# Designing a minibinder for a Sulfurimonas thioredoxin family protein

Target, a thioredoxin family protein from Sulfurimonas: MIKSIVIITLLTFYANAFMVESSYEKAHAKALKAGKSLVVFLTKKNCPQCNVELAKIIHNKAISLAINKYAVFVIIKEGQKESYPIEMLYTTQYPALFILDNNELPQCSASIAKFDIQHIIQCFSFNGDWYN

Starting minibinder, 94 residues: SSKRVLKRLKKMLEKFQKGKVSPEVAEEFLAGVIPYRAEQVKKNKKLRKRAKRIRKRLKRFLKKYLKKSGSEEEARKELAKLFEAVIDFIAEEE

This is the structural model for those sequences.
Amino acid sequence: MIKSIVIITLLTFYANAFMVESSYEKAHAKALKAGKSLVVFLTKKNCPQCNVELAKIIHNKAISLAINKYAVFVIIKEGQKESYPIEMLYTTQYPALFILDNNELPQCSASIAKFDIQHIIQCFSFNGDWYN
Amino acid sequence: SSKRVLKRLKKMLEKFQKGKVSPEVAEEFLAGVIPYRAEQVKKNKKLRKRAKRIRKRLKRFLKKYLKKSGSEEEARKELAKLFEAVIDFIAEEE
């Protein structure tokens, strides 16, 4: 009886986490349909820094809530077969995080190598004009 | 493809001119396109030289304007000109 209640509670707790997509095209289509931003995390094999920065995003409550509310999150590996717009998401350093609007254009400066959590949070708060 | 890149460059320029994107974000986007395209044309010596020249002009010009300028309108106008130069380069490449 008590074990069943705990399991149900844990399932509802996990239901508040954001979805992680692995297909750029599917993630982009989902973001378009929902009117949401697209958050692209670029990673590569044998990259401890990539794991550190991903953990910072996944385990940060404010970031997770912002992604769940405003975005679709996709992870793209260097050298994967599935197509993504590499020429618009080009980087020589990993990891990288791009936050894109519905036209696949960056909403803010990309995060490269070491992420600034406050910068990422602020990107979801920007809705105003940049000039006057 | 070049069509996809041109469409996004034109949309970014439009958003930038409407004040929907900061000069820093717009410059970063433009600067990221050039190295990838330069790699795609590296066997064509003439096009590779043009890409290098555009990239150098972009970095020097924008760095000067974004760091020194109290005149954001002047920097905005010059960045728009560089966008058009890159668009023309990519369109001509085809």

The site centers on two target stretches, Pro85 to Tyr90 and Asp101 to Ala110, where nonpolar side chains lie among acidic ones. The binder meets them with helices 1 and 2, whose connecting loop lies near target Trp130.

All structures and binding effects here are calculated estimates that experiments would have to confirm. Each design makes one change to the reference, the best binder so far.

## Helix 2

What does Val25Ile do, where the valine rests against target Pro106 and Cys108?

Result: Predicted binding is weaker, and the starting design remains the reference. The binder cannot be placed reliably, so crowding by the extra carbon is only a possible explanation.

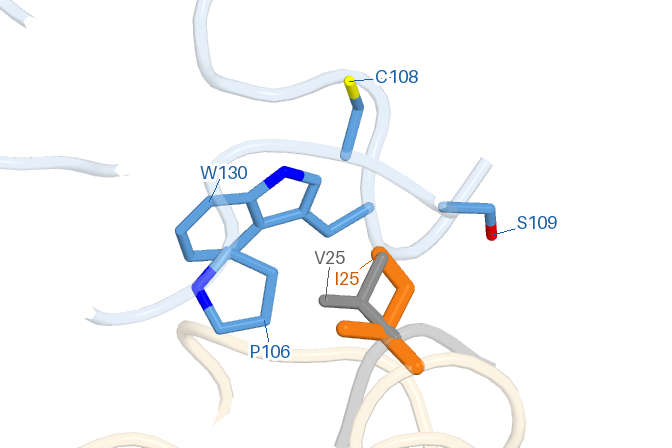
Val25Ile (old side chain gray, new orange) with target Pro106, Cys108, Ser109 and Trp130 (blue). Throughout, dashed lines are the polar contacts of just the one model drawn; some don't hold up in repeat predictions, and the text doesn't count them.

How does Glu28Phe fare, given that the glutamate touches target Ser109 and hydrogen-bonds to the Ala110 backbone?

Result: The calculation favors it, and it becomes the reference. Phenylalanine lies against both residues, suggesting that covering this surface with a nonpolar ring is worth more than the hydrogen bond.

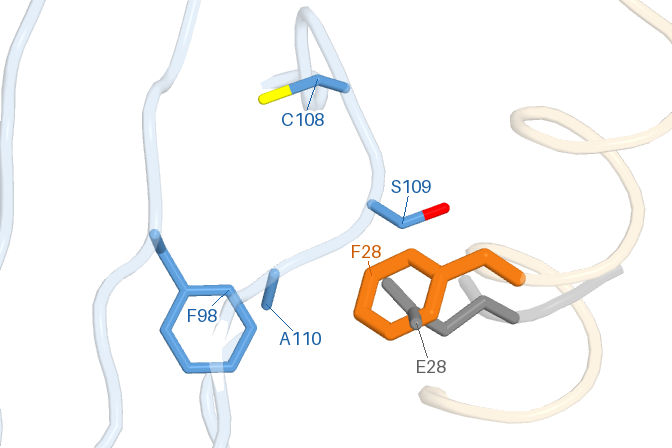
Glu28Phe with target Phe98, Cys108, Ser109 and Ala110.

What follows from Pro35Gly, which removes a ring that contacts target Tyr90?

Result: Predicted binding is essentially unchanged, and the reference stays. Glycine only grazes Tyr90, so the proline contact may contribute little.

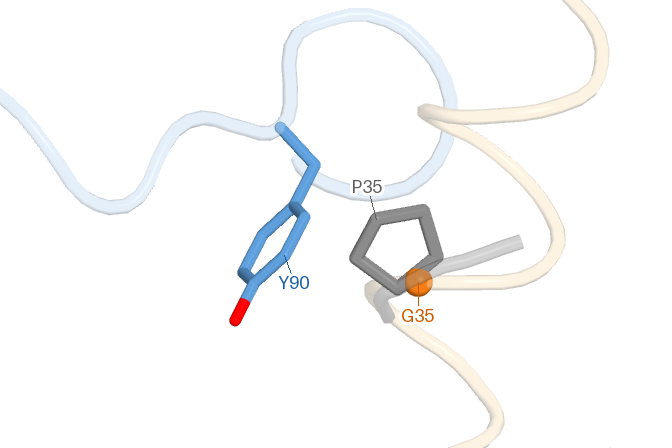
Pro35Gly with target Tyr90.

What happens with Tyr36Arg, where the tyrosine lies across target Ile86, Glu87 and Tyr90?

Result: The change is predicted to weaken binding greatly and is dropped. No dependable bound arrangement emerges. A positive charge near Glu87 apparently cannot replace the tyrosine's fit.

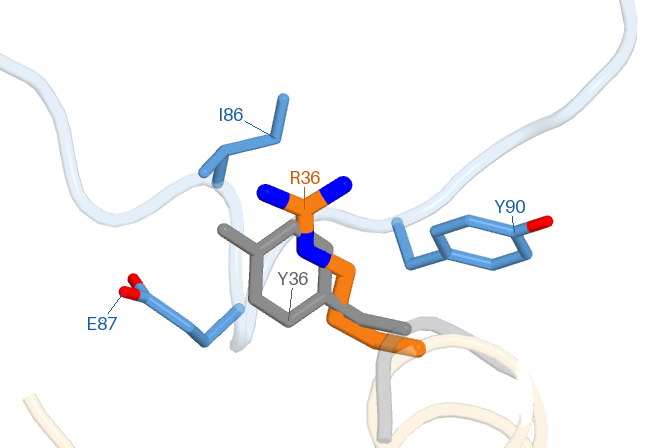
Tyr36Arg with target Ile86, Glu87 and Tyr90.

And Tyr36Glu, which offers the same target residues an acid?

Result: The calculation strongly disfavors it, and the binder's position is again uncertain. With both charges faring badly, loss of the tyrosine is the likely common cause.

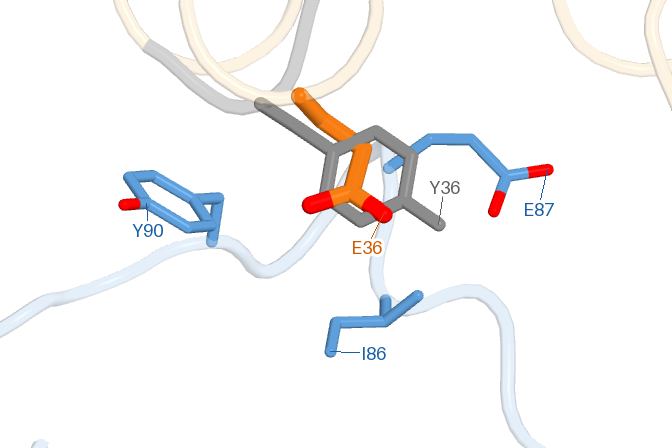
Tyr36Glu with target Ile86, Glu87 and Tyr90.

What does Phe29Met do to a position that contacts target Met88, Leu105 and Pro106?

Result: Predicted binding is weaker, so Phe29 stays. Methionine reaches the same partners, but a flexible chain probably fills this hydrophobic patch less well than a rigid ring.

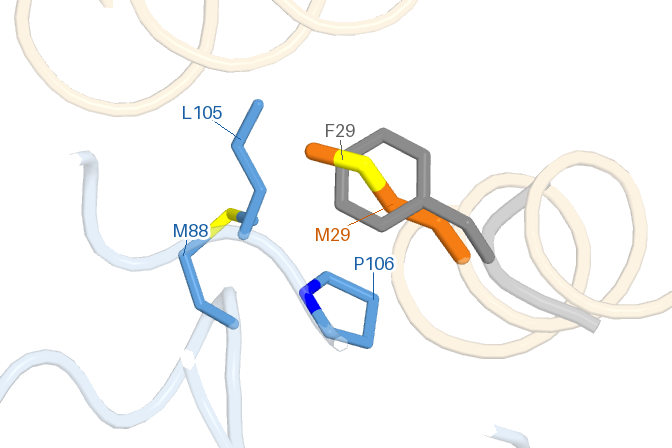
Phe29Met with target Met88, Leu105 and Pro106.

## The connecting loop and its flanking helices

How does Val21Phe fare in the loop, where valine only brushes target Trp130 and Tyr131?

Result: It is heavily disfavored by the calculation. Phenylalanine finds no lasting partner, the binder shifts, and its Arg8 leaves target Leu105. The loop may be unable to accommodate such bulk in its earlier position.

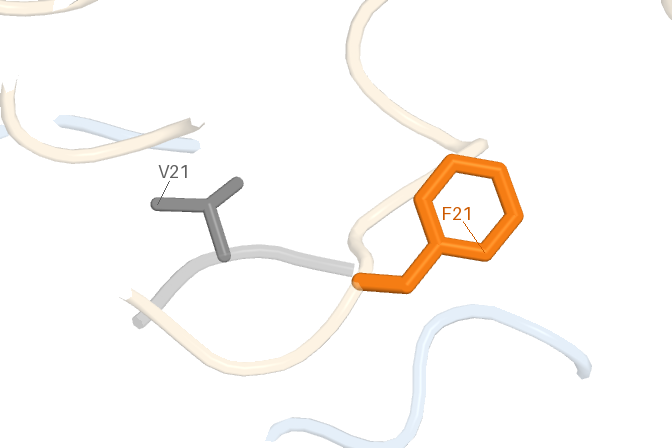
Val21Phe, with the old binder overlaid on the new pose and no target residue close enough to draw.

What about Val21Thr, a polar residue of valine's size at that lightly touching position?

Result: Predicted binding is stronger, and this design becomes the reference. Threonine has no persistent target contact. Binder Val25 regains target Pro106, but it also does so with Pro35Gly and Phe29Met, so the contacts do not explain the gain. A small polar residue may simply suit the loop.

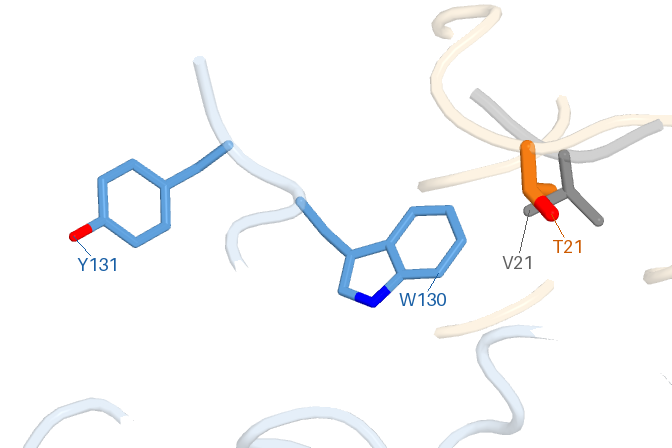
Val21Thr with target Trp130 and Tyr131.

What does Lys15Gly do in helix 1, where lysine forms a salt bridge with target Asp101?

Result: Predicted binding is much weaker, and Lys15 stays. Glycine scarcely reaches target Asn103, and the binder moves. Losing the charge pair probably matters, as may glycine's tendency to destabilize helices.

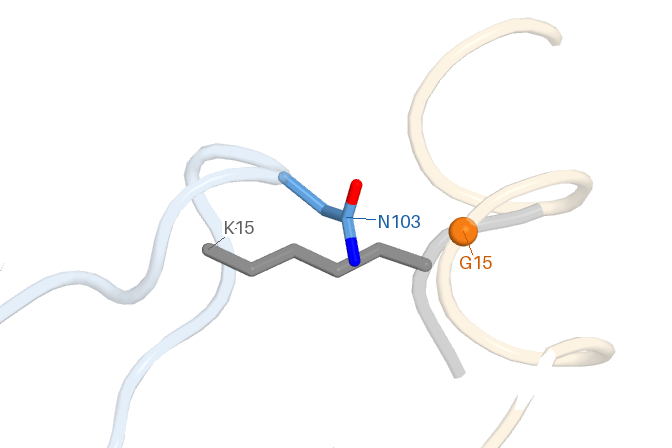
Lys15Gly with target Asn103, the old binder overlaid on the new pose.

How does Tyr36Leu fare, placing an aliphatic side chain where helix 2 meets target Ile86, Glu87 and Tyr90?

Result: The calculation strongly disfavors it. Leucine keeps the same partners, so these alone do not explain the loss. Tyrosine's flat ring or its hydroxyl may be needed.

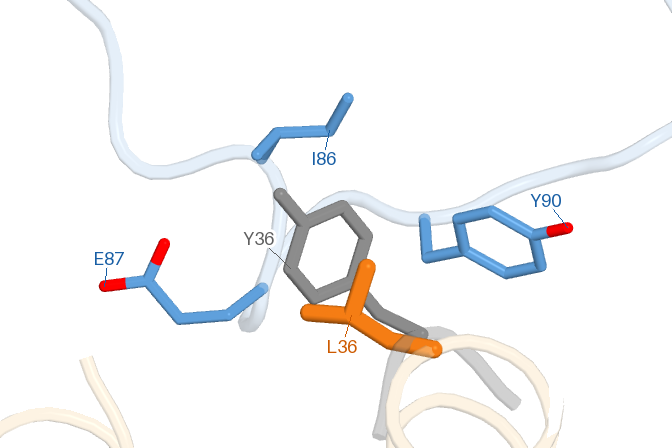
Tyr36Leu with target Ile86, Glu87 and Tyr90.

In helix 1, Arg8 lies against target Met88, Glu104 and Leu105, pairs with Glu104's charge and hydrogen-bonds to the Asn103 backbone. What does Arg8Asp do?

Result: It is predicted to weaken binding sharply, leaving no trustworthy model of the complex. Aspartate is probably too short for those contacts and may repel Glu104.

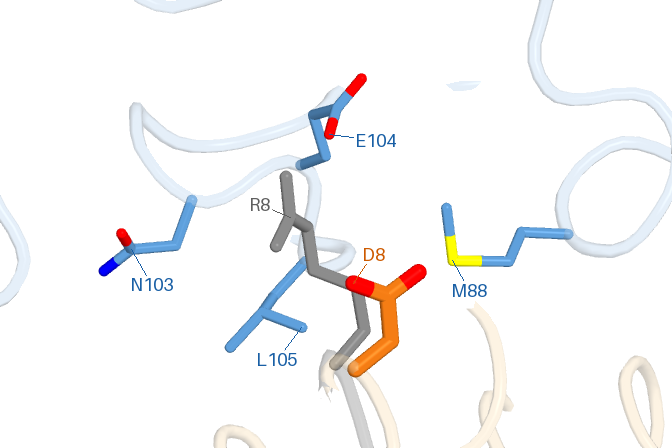
Arg8Asp overlaid on the earlier design's pose, with target Met88, Asn103, Glu104 and Leu105.

One turn earlier, Arg4 forms salt bridges with target Glu25 and Glu104 and touches Pro85 and Met88. What follows from Arg4Val?

Result: Predicted binding is far weaker, and Arg4 stays. Valine makes no sustained contact, while binder Arg8 and Lys11 lose their hydrogen bonds to target Asn103. A polar link here may steady this end of the helix.

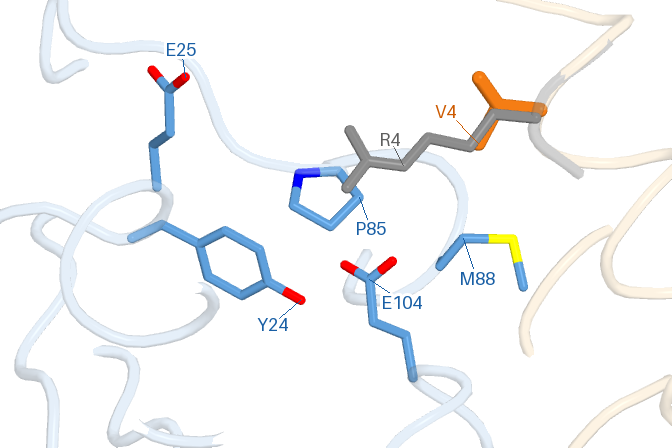
Arg4Val with target Glu25, Pro85, Met88 and Glu104.

What happens with Tyr36Trp, which presents a larger aromatic ring to target Ile86, Glu87 and Tyr90?

Result: This design is strongly disfavored by the calculation. Tryptophan touches the same residues, but binder Arg4 loses target Met88, and binder Arg8 and Lys11 lose their hydrogen bonds to target Asn103. The larger ring may disturb how helix 1 sits.

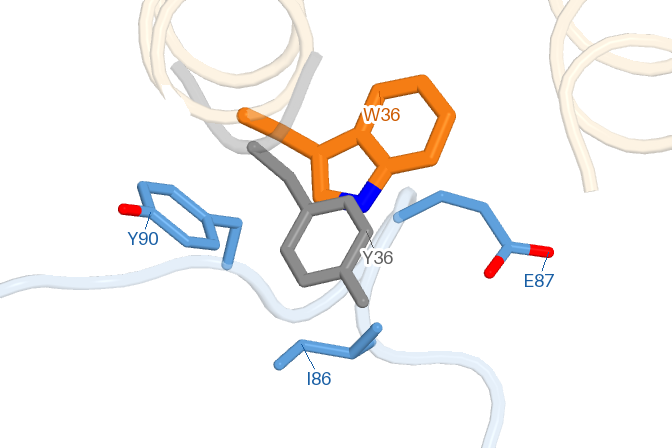
Tyr36Trp with target Ile86, Glu87 and Tyr90.

How does Lys11Gln fare in helix 1, where lysine touches and hydrogen-bonds to target Asn103?

Result: It is predicted to strengthen binding and joins the reference. Glutamine only skims target Asn103 and Leu105, while binder Val5 gains contact with target Met88. The lysine's hydrogen bond seems dispensable, though the reason for the gain is unclear.

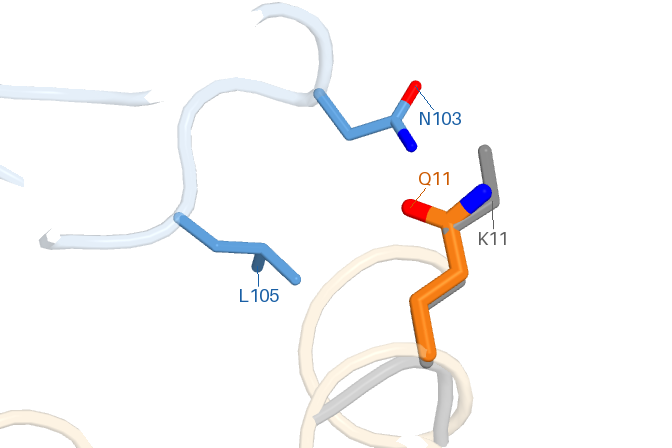
Lys11Gln with target Asn103 and Leu105.

## Helix 3, the loop and the amino-terminal end

What does Leu47Phe do in helix 3, where leucine has no regular contact with the target?

Result: Predicted binding is weaker, so Leu47 stays. Phenylalanine does not engage the target either, although binder Arg37 gains a salt bridge with target Glu87. The contacts leave the loss unexplained; the binder's own packing may suffer.

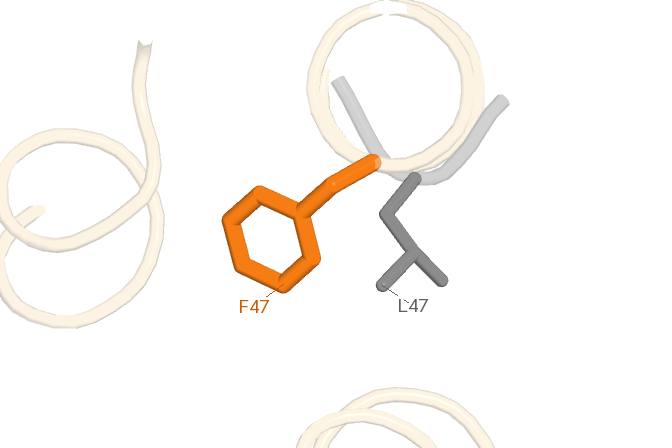
Leu47Phe, with no target residue near enough to show.

What about Ser1Lys, where the terminal serine has a backbone hydrogen bond with target Glu87?

Result: The calculation shows no clear preference, and the reference stands. Lysine makes only glancing contact with Glu87, suggesting that the bond at this chain end matters little.

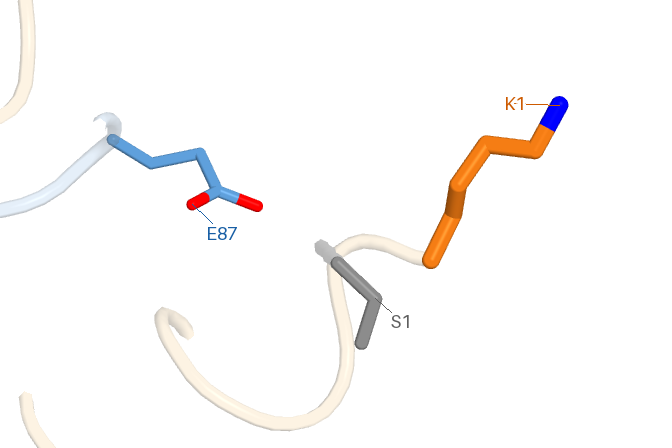
Ser1Lys with target Glu87.

How does Lys20Arg fare in the loop, where lysine just reaches target Trp130?

Result: Predicted binding is about the same, and the change is not kept. Arginine rests against target Asn132, a contact at the target's chain end that seems to add little.

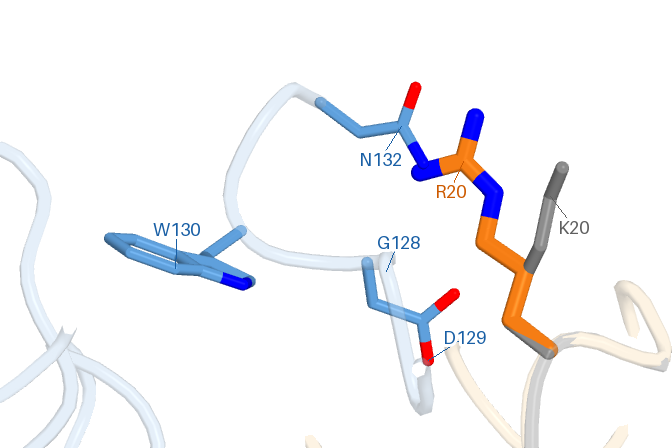
Lys20Arg with target Gly128, Asp129, Trp130 and Asn132.

What does Arg4His do, replacing the arginine that bridges target Glu25 and Glu104 and touches Pro85 and Met88?

Result: The change is roughly neutral in the calculation, so the reference remains. Histidine gives up those interactions but hydrogen-bonds to Glu104. Set beside Arg4Val, made on an earlier reference, this suggests that a polar link to Glu104 matters more than a full positive charge.

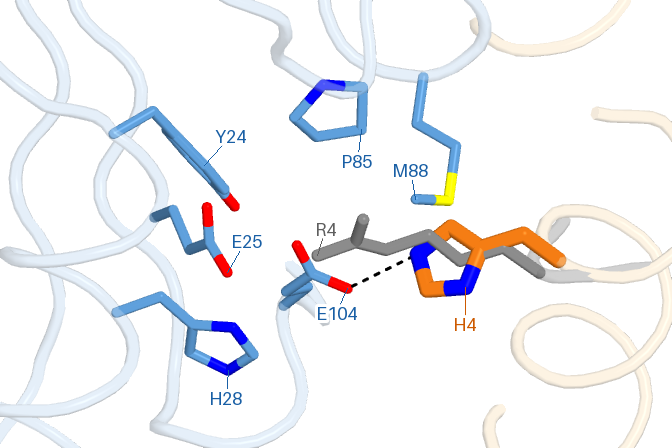
Arg4His with target Glu25, Pro85, Met88 and Glu104.

## The whole interface

The best design carries Lys11Gln + Val21Thr + Glu28Phe, and its predicted binding is far stronger than the starting design's, with a confidently modelled interface.

Final sequence: SSKRVLKRLKQMLEKFQKGKTSPEVAEFFLAGVIPYRAEQVKKNKKLRKRAKRIRKRLKRFLKKYLKKSGSEEEARKELAKLFEAVIDFIAEEE

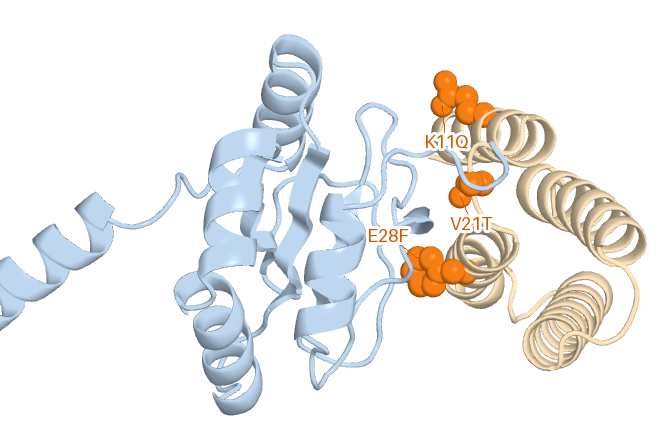
The final complex, with the target pale blue, the binder pale orange and the changed side chains as orange spheres.

On binder helix 2, the predictions favor particular aromatic residues: Phe28 against target Phe98, Pro106, Ser109 and Ala110; Phe29 against target Met88, Leu105 and Pro106; and Tyr36 against target Ile86, Glu87 and Tyr90.

On helix 1, they favor partners for the target's acids: Arg8 for Glu104, Lys15 for Asp101, and arginine or histidine at position 4 to reach Glu104. Neutral polar residues are preferred at binder positions 11 and 21, while positions 1, 20 and 35 tolerate the changes tried.

The predictions argue against replacing binder Tyr36, reversing the charge at 8, or placing valine at 4, glycine at 15 or methionine at 29. They also disfavor the bulkier side chains tried at 21, 25 and 47.